The target is a bacterial allophanate hydrolase C-terminal domain-containing protein.

Target sequence: MSKIPSKFVFICGSALTGQPDHQNLQSATLIREAKTAPLYRLHSVKDGWHPGIYETAENGISIPGEVYELTLEQYEYLVSTEPPDMYPEEITLENGEVATAMLYPKALIEENNYPDISHIGGWAAYKKQQQQTEQKQSKE

Starting minibinder sequence: QELVLPPRGRLLTLEEFRAFREANADVLPTEEVIGIVAPFNWAARGEPPEEVRRIFEERYPEYARLF

Predicted structure:
């Protein structure tokens, strides 16, 4: 019997449950909530347009997210929807498992001084903060 | 033989992505399908059009006139 090829993908940005691009996963199976190993930093690219994460040996943190199982077609579609300069890479989860995630070049983060938001506790928390700030300002 | 172009002005659906791949299956490997589709999606999401065109022309010069 042959197996249908699939990929395990770690999502930590706009395709998360409750985030605007969740439909880009095309109803792929959510496997579990997860965190990366403490080997990554999280930045806000273009004022919260999308996350930028990269691997680091020093001062890494665990980024919260979700693991999905995608068919190859679902994976290829998802990649076609990603912003420029994002690239797929295997990452290590906190339980030692590996998954594919979309990383962002550290050099571009440094060149553009994109803010480090690793202390906030993930992309969803960051976007919630942004939304609350905007709602407060619009009421004033 | 010319490519069947993706729609402009909005993000492709999975069905449109599949249709583009199938329409061009005899001439395009899947990695080129992704590489051609992604700039159309970037433009639809509001990336600067001059930057998107420059990247597309660099990566796929034989298809540049289609973008």
């Amino acid at each position: 019997m042959s197996k249908i090829p699939s990929k395990f993908v770690f999502i930590c940005g706009s395709a998360l449950t409750g985030q605007p691009d969740h439909q880009n996963l095309q109803s792929a199976t959510l496997i579990r909530e997860a965190k990366t190993a403490p080997l990554y930093r999280l930045h806000s690219v273009k004022d919260g347009w999308h996350p930028g994460i990269y691997e680091t040996a020093e001062n890494g943190i665990s980024i919260p997210g979700e693991v999905y199982e995608l068919t190859l077609e679902q994976y290829e579609y998802l990649v076609s929807t990603e912003p420029p300069d994002m690239y797929p890479e295997e990452i290590t989860l906190e339980n030692g498992e590996v998954a594919t995630a979309m990383l962002y070049p550290k050099a571009l983060i440094e060149e553009n001084n994109y803010p480090d938001i690793s202390h906030i506790g993930g992309w969803a928390a960051y976007k919630k903060q942004q939304q609350q700030t905007e709602q407060k300002q619009s009421k004033e | 033989q010319e490519l069947v172009l993706p729609p402009r002005g909005r993000l492709l659906t999975l069905e449109e992505f599949r249709a583009f791949r199938e329409a061009n299956a005899d001439v395009l490997p899947t990695e080129e399908v992704i590489g051609i589709v992604a700039p159309f999606n970037w433009a639809a999401r509001g990336e600067p059009p001059e930057e998107v065109r420059r990247i597309f022309e660099e990566r796929y010069p034989e298809y540049a006139r289609l973008f």

The structures and binding outcomes described here are all computational predictions, not measurements.

With the binder swaps N41L/W42Y, the modelled complex seems far more loosely bound than that of the starting design, which serves as the reference. In the binder's second helix, N41 hydrogen-bonds to the backbone of target S80, while W42 bonds to the backbone of target E82 and lies against P83 and P84. The mutant cannot be placed reliably. Leucine's inability to form a side-chain hydrogen bond may contribute, as may tyrosine's different geometry.

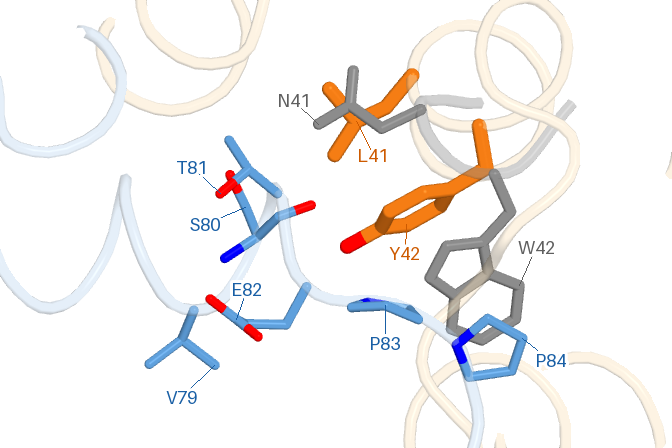
N41L/W42Y overlaid on the reference pose near target V79 to P84, with old side chains gray, new ones orange and target residues blue. Throughout, dashed lines are the polar contacts of just the one model drawn; the text goes by what most predictions agree on, which may be fewer bonds.

Upon T13M/V37A, the complex is predicted to form far less readily. Binder T13, in a loop, only grazes target Y77, and V37 in the second helix rests on target S80. No dependable binding mode emerges for the mutant, and these modest original contacts do not explain so large a loss.

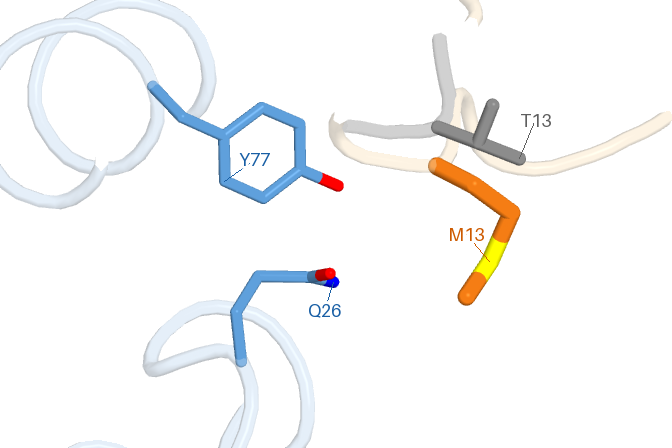
T13M beside target Q26 and Y77.

For T30V/Y60F, the computed verdict is an improved binder, and this mutant becomes the reference. In the second helix, binder V30 lies against target E76 as threonine did, with a methyl replacing the hydroxyl. Loop position 60 makes no lasting target contact with either side chain, and binder E47 loses its packing against target P84. The contacts neither explain the gain nor assign it to one swap.

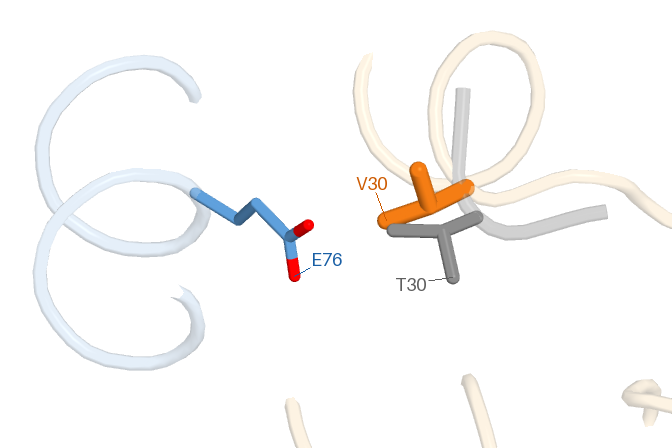
T30V beside target E76.

After L12D/R21E, predicted binding moves sharply downward from the reference. Binder loop residue L12 makes a backbone hydrogen bond to target Y77, and R21 in the first helix forms salt bridges with target E73 and E76. The mutant has no well-defined position on the target. Repulsion between glutamates is a plausible cause, although the new aspartate may also contribute.

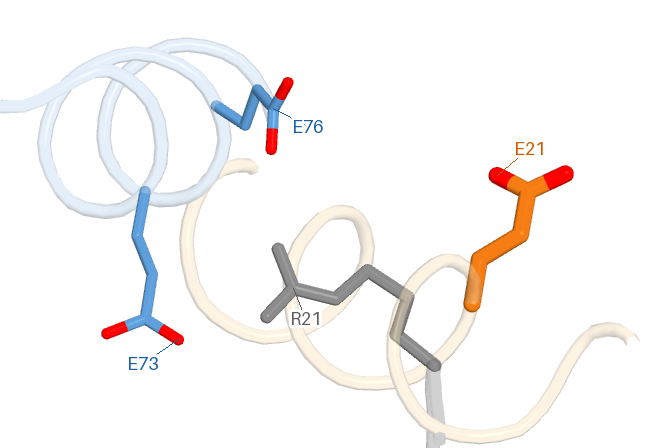
R21E overlaid on the reference pose, with target E73 and E76.

The T13L/F17H mutant is dropped, as it is expected to bind far worse. Binder T13 only brushes target Y77, but F17 extends from the first helix across target E76, Y77 and S80. Histidine is smaller and more polar and may cover this patch poorly, though the mutant's placement is too uncertain to confirm this.

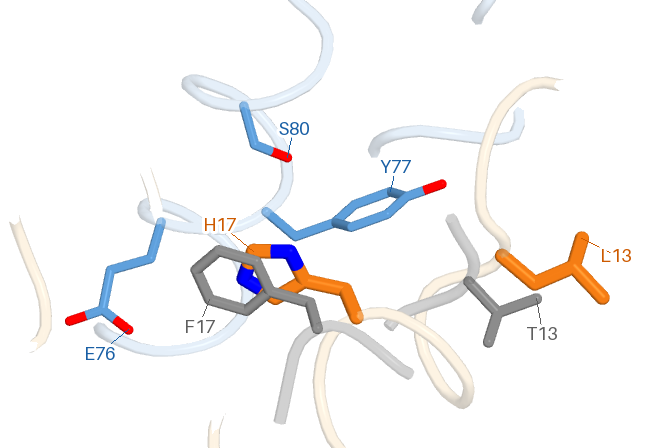
T13L/F17H with target E76, Y77 and S80.

With V30I/R45E, the modelled complex appears much more loosely bound. In the reference's second helix, V30 touches target E76 and R45 pairs with target D21. No reliable arrangement is found for the mutant. Charge reversal could turn attraction to the aspartate into repulsion, but its effect cannot be separated from that of the larger isoleucine.

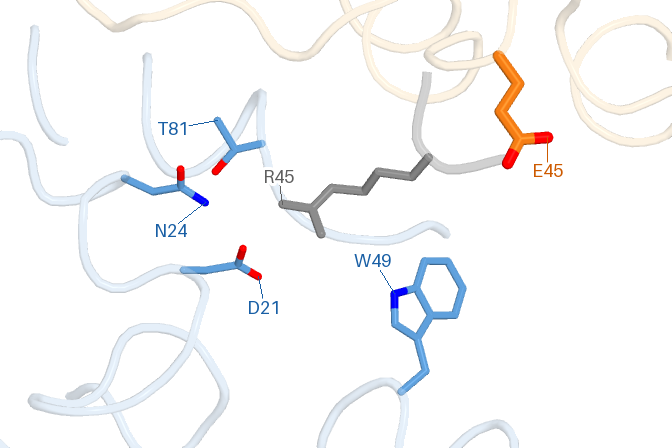
R45E overlaid on the reference pose, with target D21, N24, W49 and T81.

Upon F17Y/I34M, the complex is expected to form much less readily. Binder F17 and I34 converge from different helices on target E76 and S80, also reaching target Y77 and V79, respectively. An added hydroxyl and a longer, more flexible side chain might each disturb this shared packing, but the mutant yields no trustworthy pose to inspect.

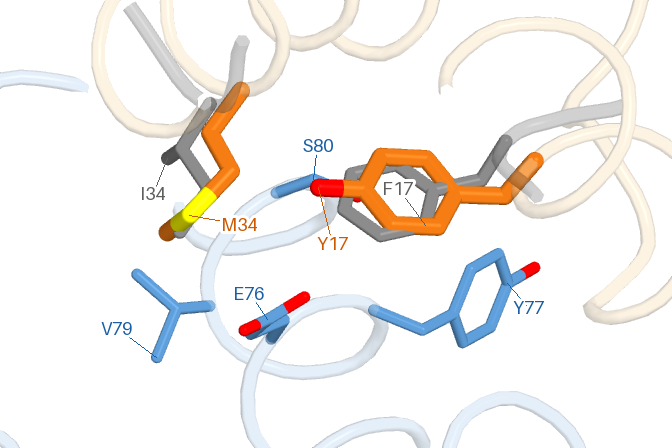
F17Y/I34M with target E76, Y77, V79 and S80.

For V30Y/R45F, the predicted verdict is a severely impaired binder. A bulky ring replaces the binder valine next to target E76, and phenylalanine cannot reproduce the arginine's salt bridge to target D21. Crowding and lost charge pairing are both possible, since the mutant's binding mode remains unresolved.

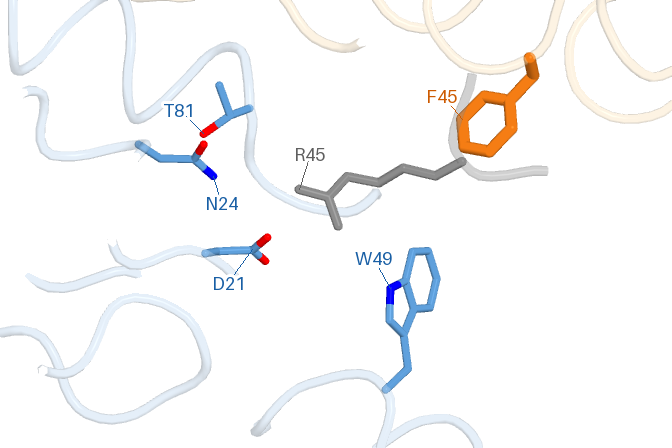
R45F overlaid on the reference pose, with target D21, N24, W49 and T81.

After N41F/W42V, computed binding falls far below the reference. Neither new side chain can donate the hydrogen bonds that binder N41 and W42 make to the target backbone at S80 and E82, and valine offers the neighbouring target prolines little surface. As with N41L/W42Y, no credible pose results, suggesting that at least one of the original pair is important.

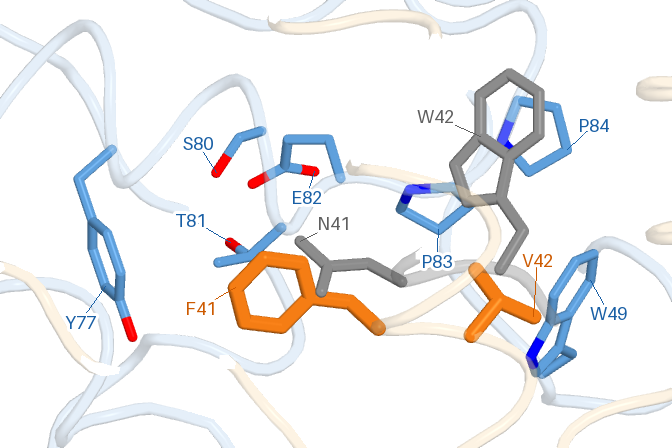
N41F/W42V with target W49, Y77 and S80 to P84.

The L11P/A43L mutant is set aside, with far worse predicted binding. Binder loop residue L11 skims target N24, whereas proline makes no persistent contact. Position 43 in the second helix has none before or after, and binder N41 gains packing against target T81. The contacts leave the loss unexplained, although proline might constrain the loop unfavorably.

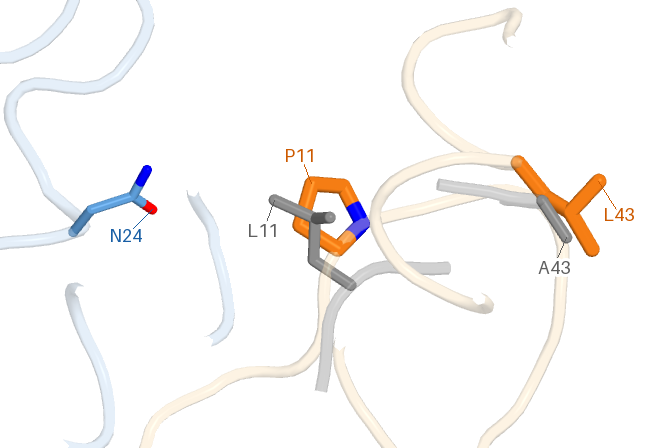
L11P/A43L with target N24.

With V37A/P39G, the modelled complex seems more tightly bound, and both swaps join T30V/Y60F in the reference. Binder A37 now only grazes target S80, position 39 still has no stable target contact, and binder R45 loses its salt bridge to target D21. Removing a proline may relax the second helix. Because V37A also appears in the unfavorable T13M/V37A mutant, its context evidently matters, but neither swap is tested alone.

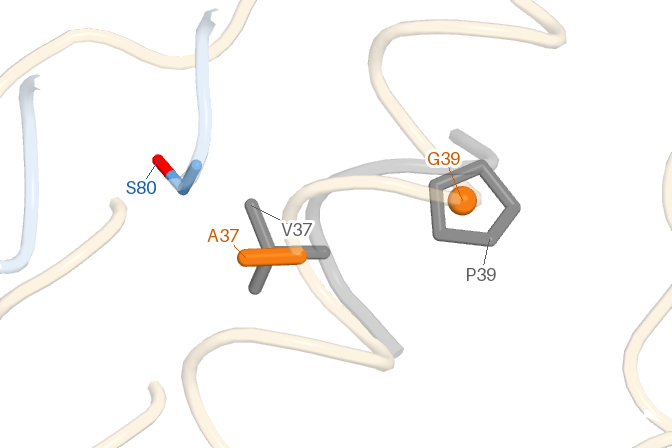
V37A/P39G with target S80.

Upon L14I/R45Q, the complex is predicted to form about as readily, and the reference is unchanged. In the first helix, binder I14 keeps leucine's contacts with target Q26, E73 and Y77 and adds Q74. Binder R45, which now hydrogen-bonds to the backbone of target T81, gives way to a glutamine without a lasting partner. Either both changes matter little or their effects offset each other.

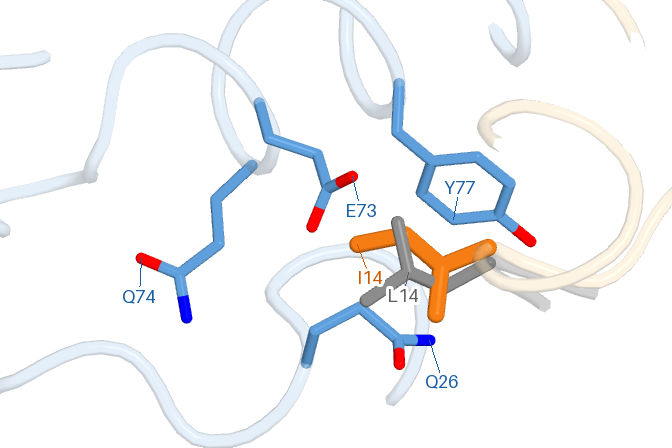
L14I with target Q26, E73, Q74 and Y77.

For F17I/R45A, the computed verdict is a greatly impaired binder. Binder I17 retains target Y77 but no longer reaches E76 or S80, and alanine gives up the bond to target T81. Binder L12 also loses its bond to target Y77, and binder I34 leaves target S80. New packing of binder R21, V30 and I34 against target E76, L72 and Y75, respectively, apparently fails to compensate. The aromatic ring may help hold the surrounding contacts in register.

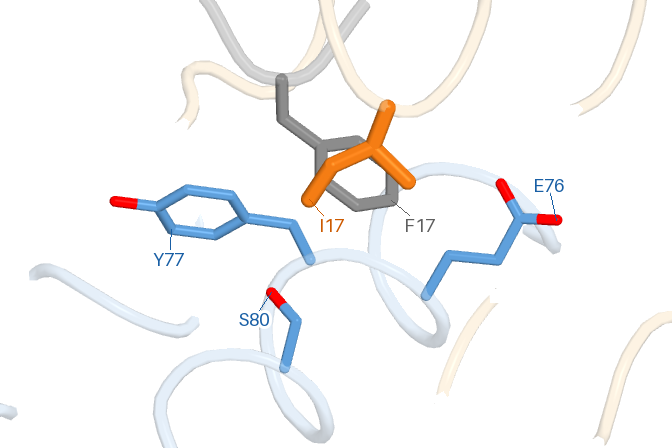
F17I with target E76, Y77 and S80.

After L12M/W42Q, modelled binding moves steeply downward. Binder M12 preserves the backbone bond to target Y77, and Q42 still bonds to target E82 and touches P83 and P84. Elsewhere, binder R45 pairs with target D21, binder E47 pairs with target K46 and meets P84, and binder V30 leaves target E76. With so much retained, the cause is unclear, but a flexible amide may cover the prolines less effectively than a broad indole ring.

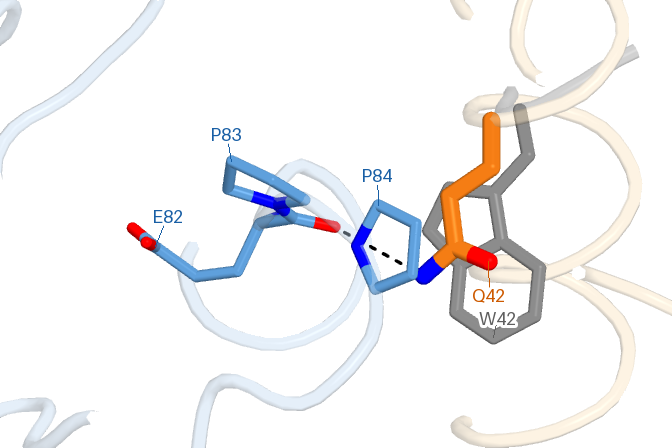
W42Q with target E82, P83 and P84.

The V30N/R45Y mutant is not kept, since it is predicted to bind worse. Binder N30 replaces packing against target E76 with a hydrogen bond, and binder Y45 exchanges the bond to target T81 for packing against target W49. Binder E47 gains a salt bridge to target K46. The new polar interactions may not repay the cost of displacing water.

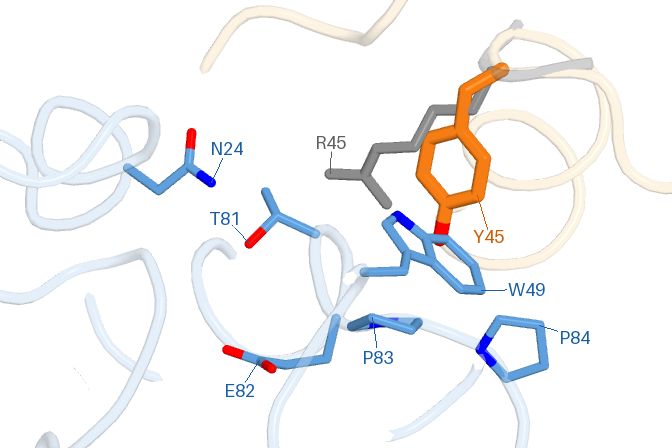
R45Y with target N24, W49 and T81 to P84.

With L12F/L14F, the computed complex looks far more loosely bound. Binder F12 keeps the backbone bond to target Y77, while F14 retains target Q26, E73 and Y77 and adds Q74. Binder E47 also engages target K46 and P84. No lost contact accounts for the result, though the rings may be too bulky for sites that suit leucine.

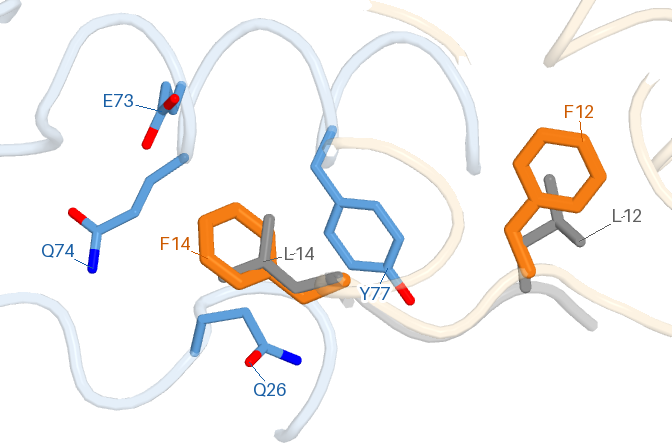
L12F/L14F with target Q26, E73, Q74 and Y77.

Upon T13I/F17Y, the complex is predicted to assemble far less readily. The binder shifts, and neither new residue holds a target contact, so the original ring's packing across target E76, Y77 and S80 disappears. Together with F17Y/I34M, this suggests that tyrosine is poorly tolerated, although every mutant altering binder T13 has also fared badly.

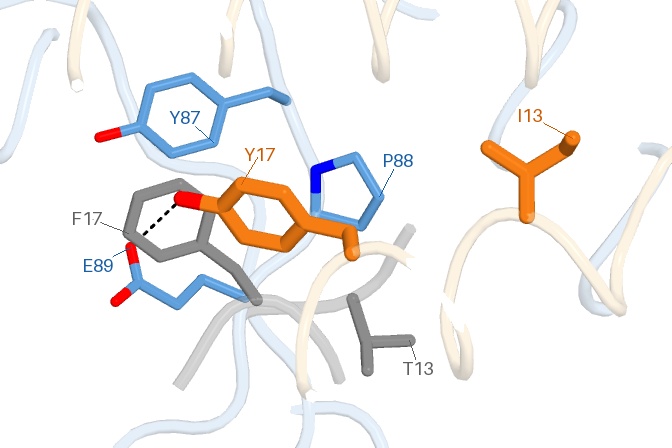
T13I/F17Y with target Y87, P88 and E89, the reference binder overlaid on the mutant's pose.

For L14F/E47R, the modelled verdict is an impaired binder. Binder F14 touches target Q26, E73 and Y77, just as leucine does. Binder loop residue E47 only brushes target K46 and P84, whereas arginine lies against the proline and brings its positive charge near the lysine. Repulsion is a reasonable explanation, but the bulk of F14 may share responsibility.

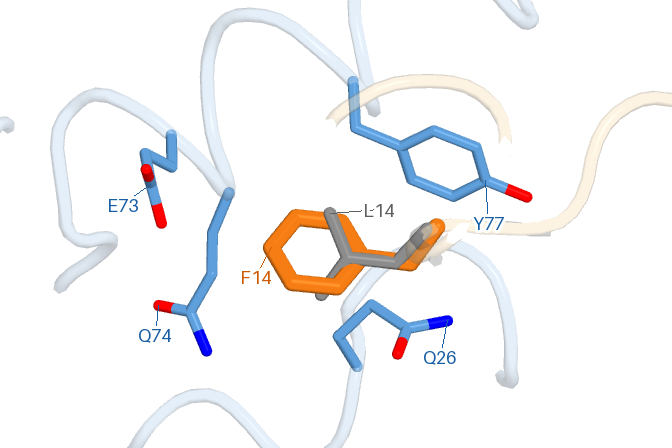
L14F with target Q26, E73, Q74 and Y77.

After F17Y/A38L, predicted binding drops far below the reference. Here binder Y17 keeps the ring's contacts and adds a hydrogen bond to target E76. In the second helix, binder L38 extends alanine's contact with target S80 to V79 and E82, while binder I34 loses its hold on target S80. The larger side chains may crowd this closely fitted patch.

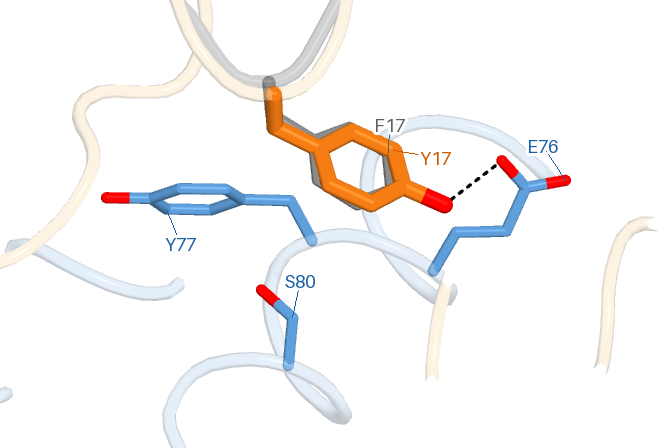
F17Y with target E76, Y77 and S80.

The best design overall carries T30V/V37A/P39G/Y60F. It is predicted to bind far better than the starting design, and its interface is modelled with confidence.

Final sequence: QELVLPPRGRLLTLEEFRAFREANADVLPVEEVIGIAAGFNWAARGEPPEEVRRIFEERFPEYARLF

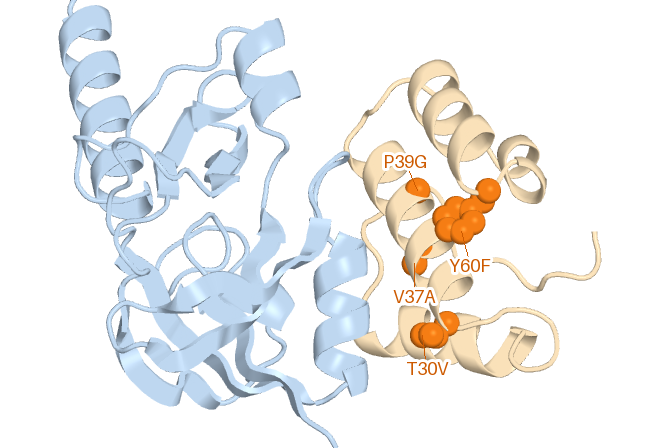
The final complex, with the target pale blue, the binder pale orange and side chains that differ from the start as orange spheres.

The predictions favor a binder that fits nonpolar side chains closely around target E76, Y77 and S80: phenylalanine at binder position 17, valine at 30, isoleucine at 34 and a small alanine at 38. Alongside these, binder L12 supplies a backbone hydrogen bond to target Y77, position 14 suits leucine or perhaps isoleucine, and binder R18, never varied, pairs with target E73. Binder N41 and W42 bond to the target backbone at S80 and E82, with the indole covering target P83 and P84. Binder R45 bonds to target T81, though glutamine appears tolerable in its place. The favored design also has A37, G39 and F60, which make little or no contact.

Because the swaps come in pairs, individual preferences remain inferences. With that reservation, the predictions favor keeping binder F17, N41 and W42, avoiding aromatic rings at 12, 14 and 30 and extra bulk at 38, and keeping like charges away from target E73, E76 and K46.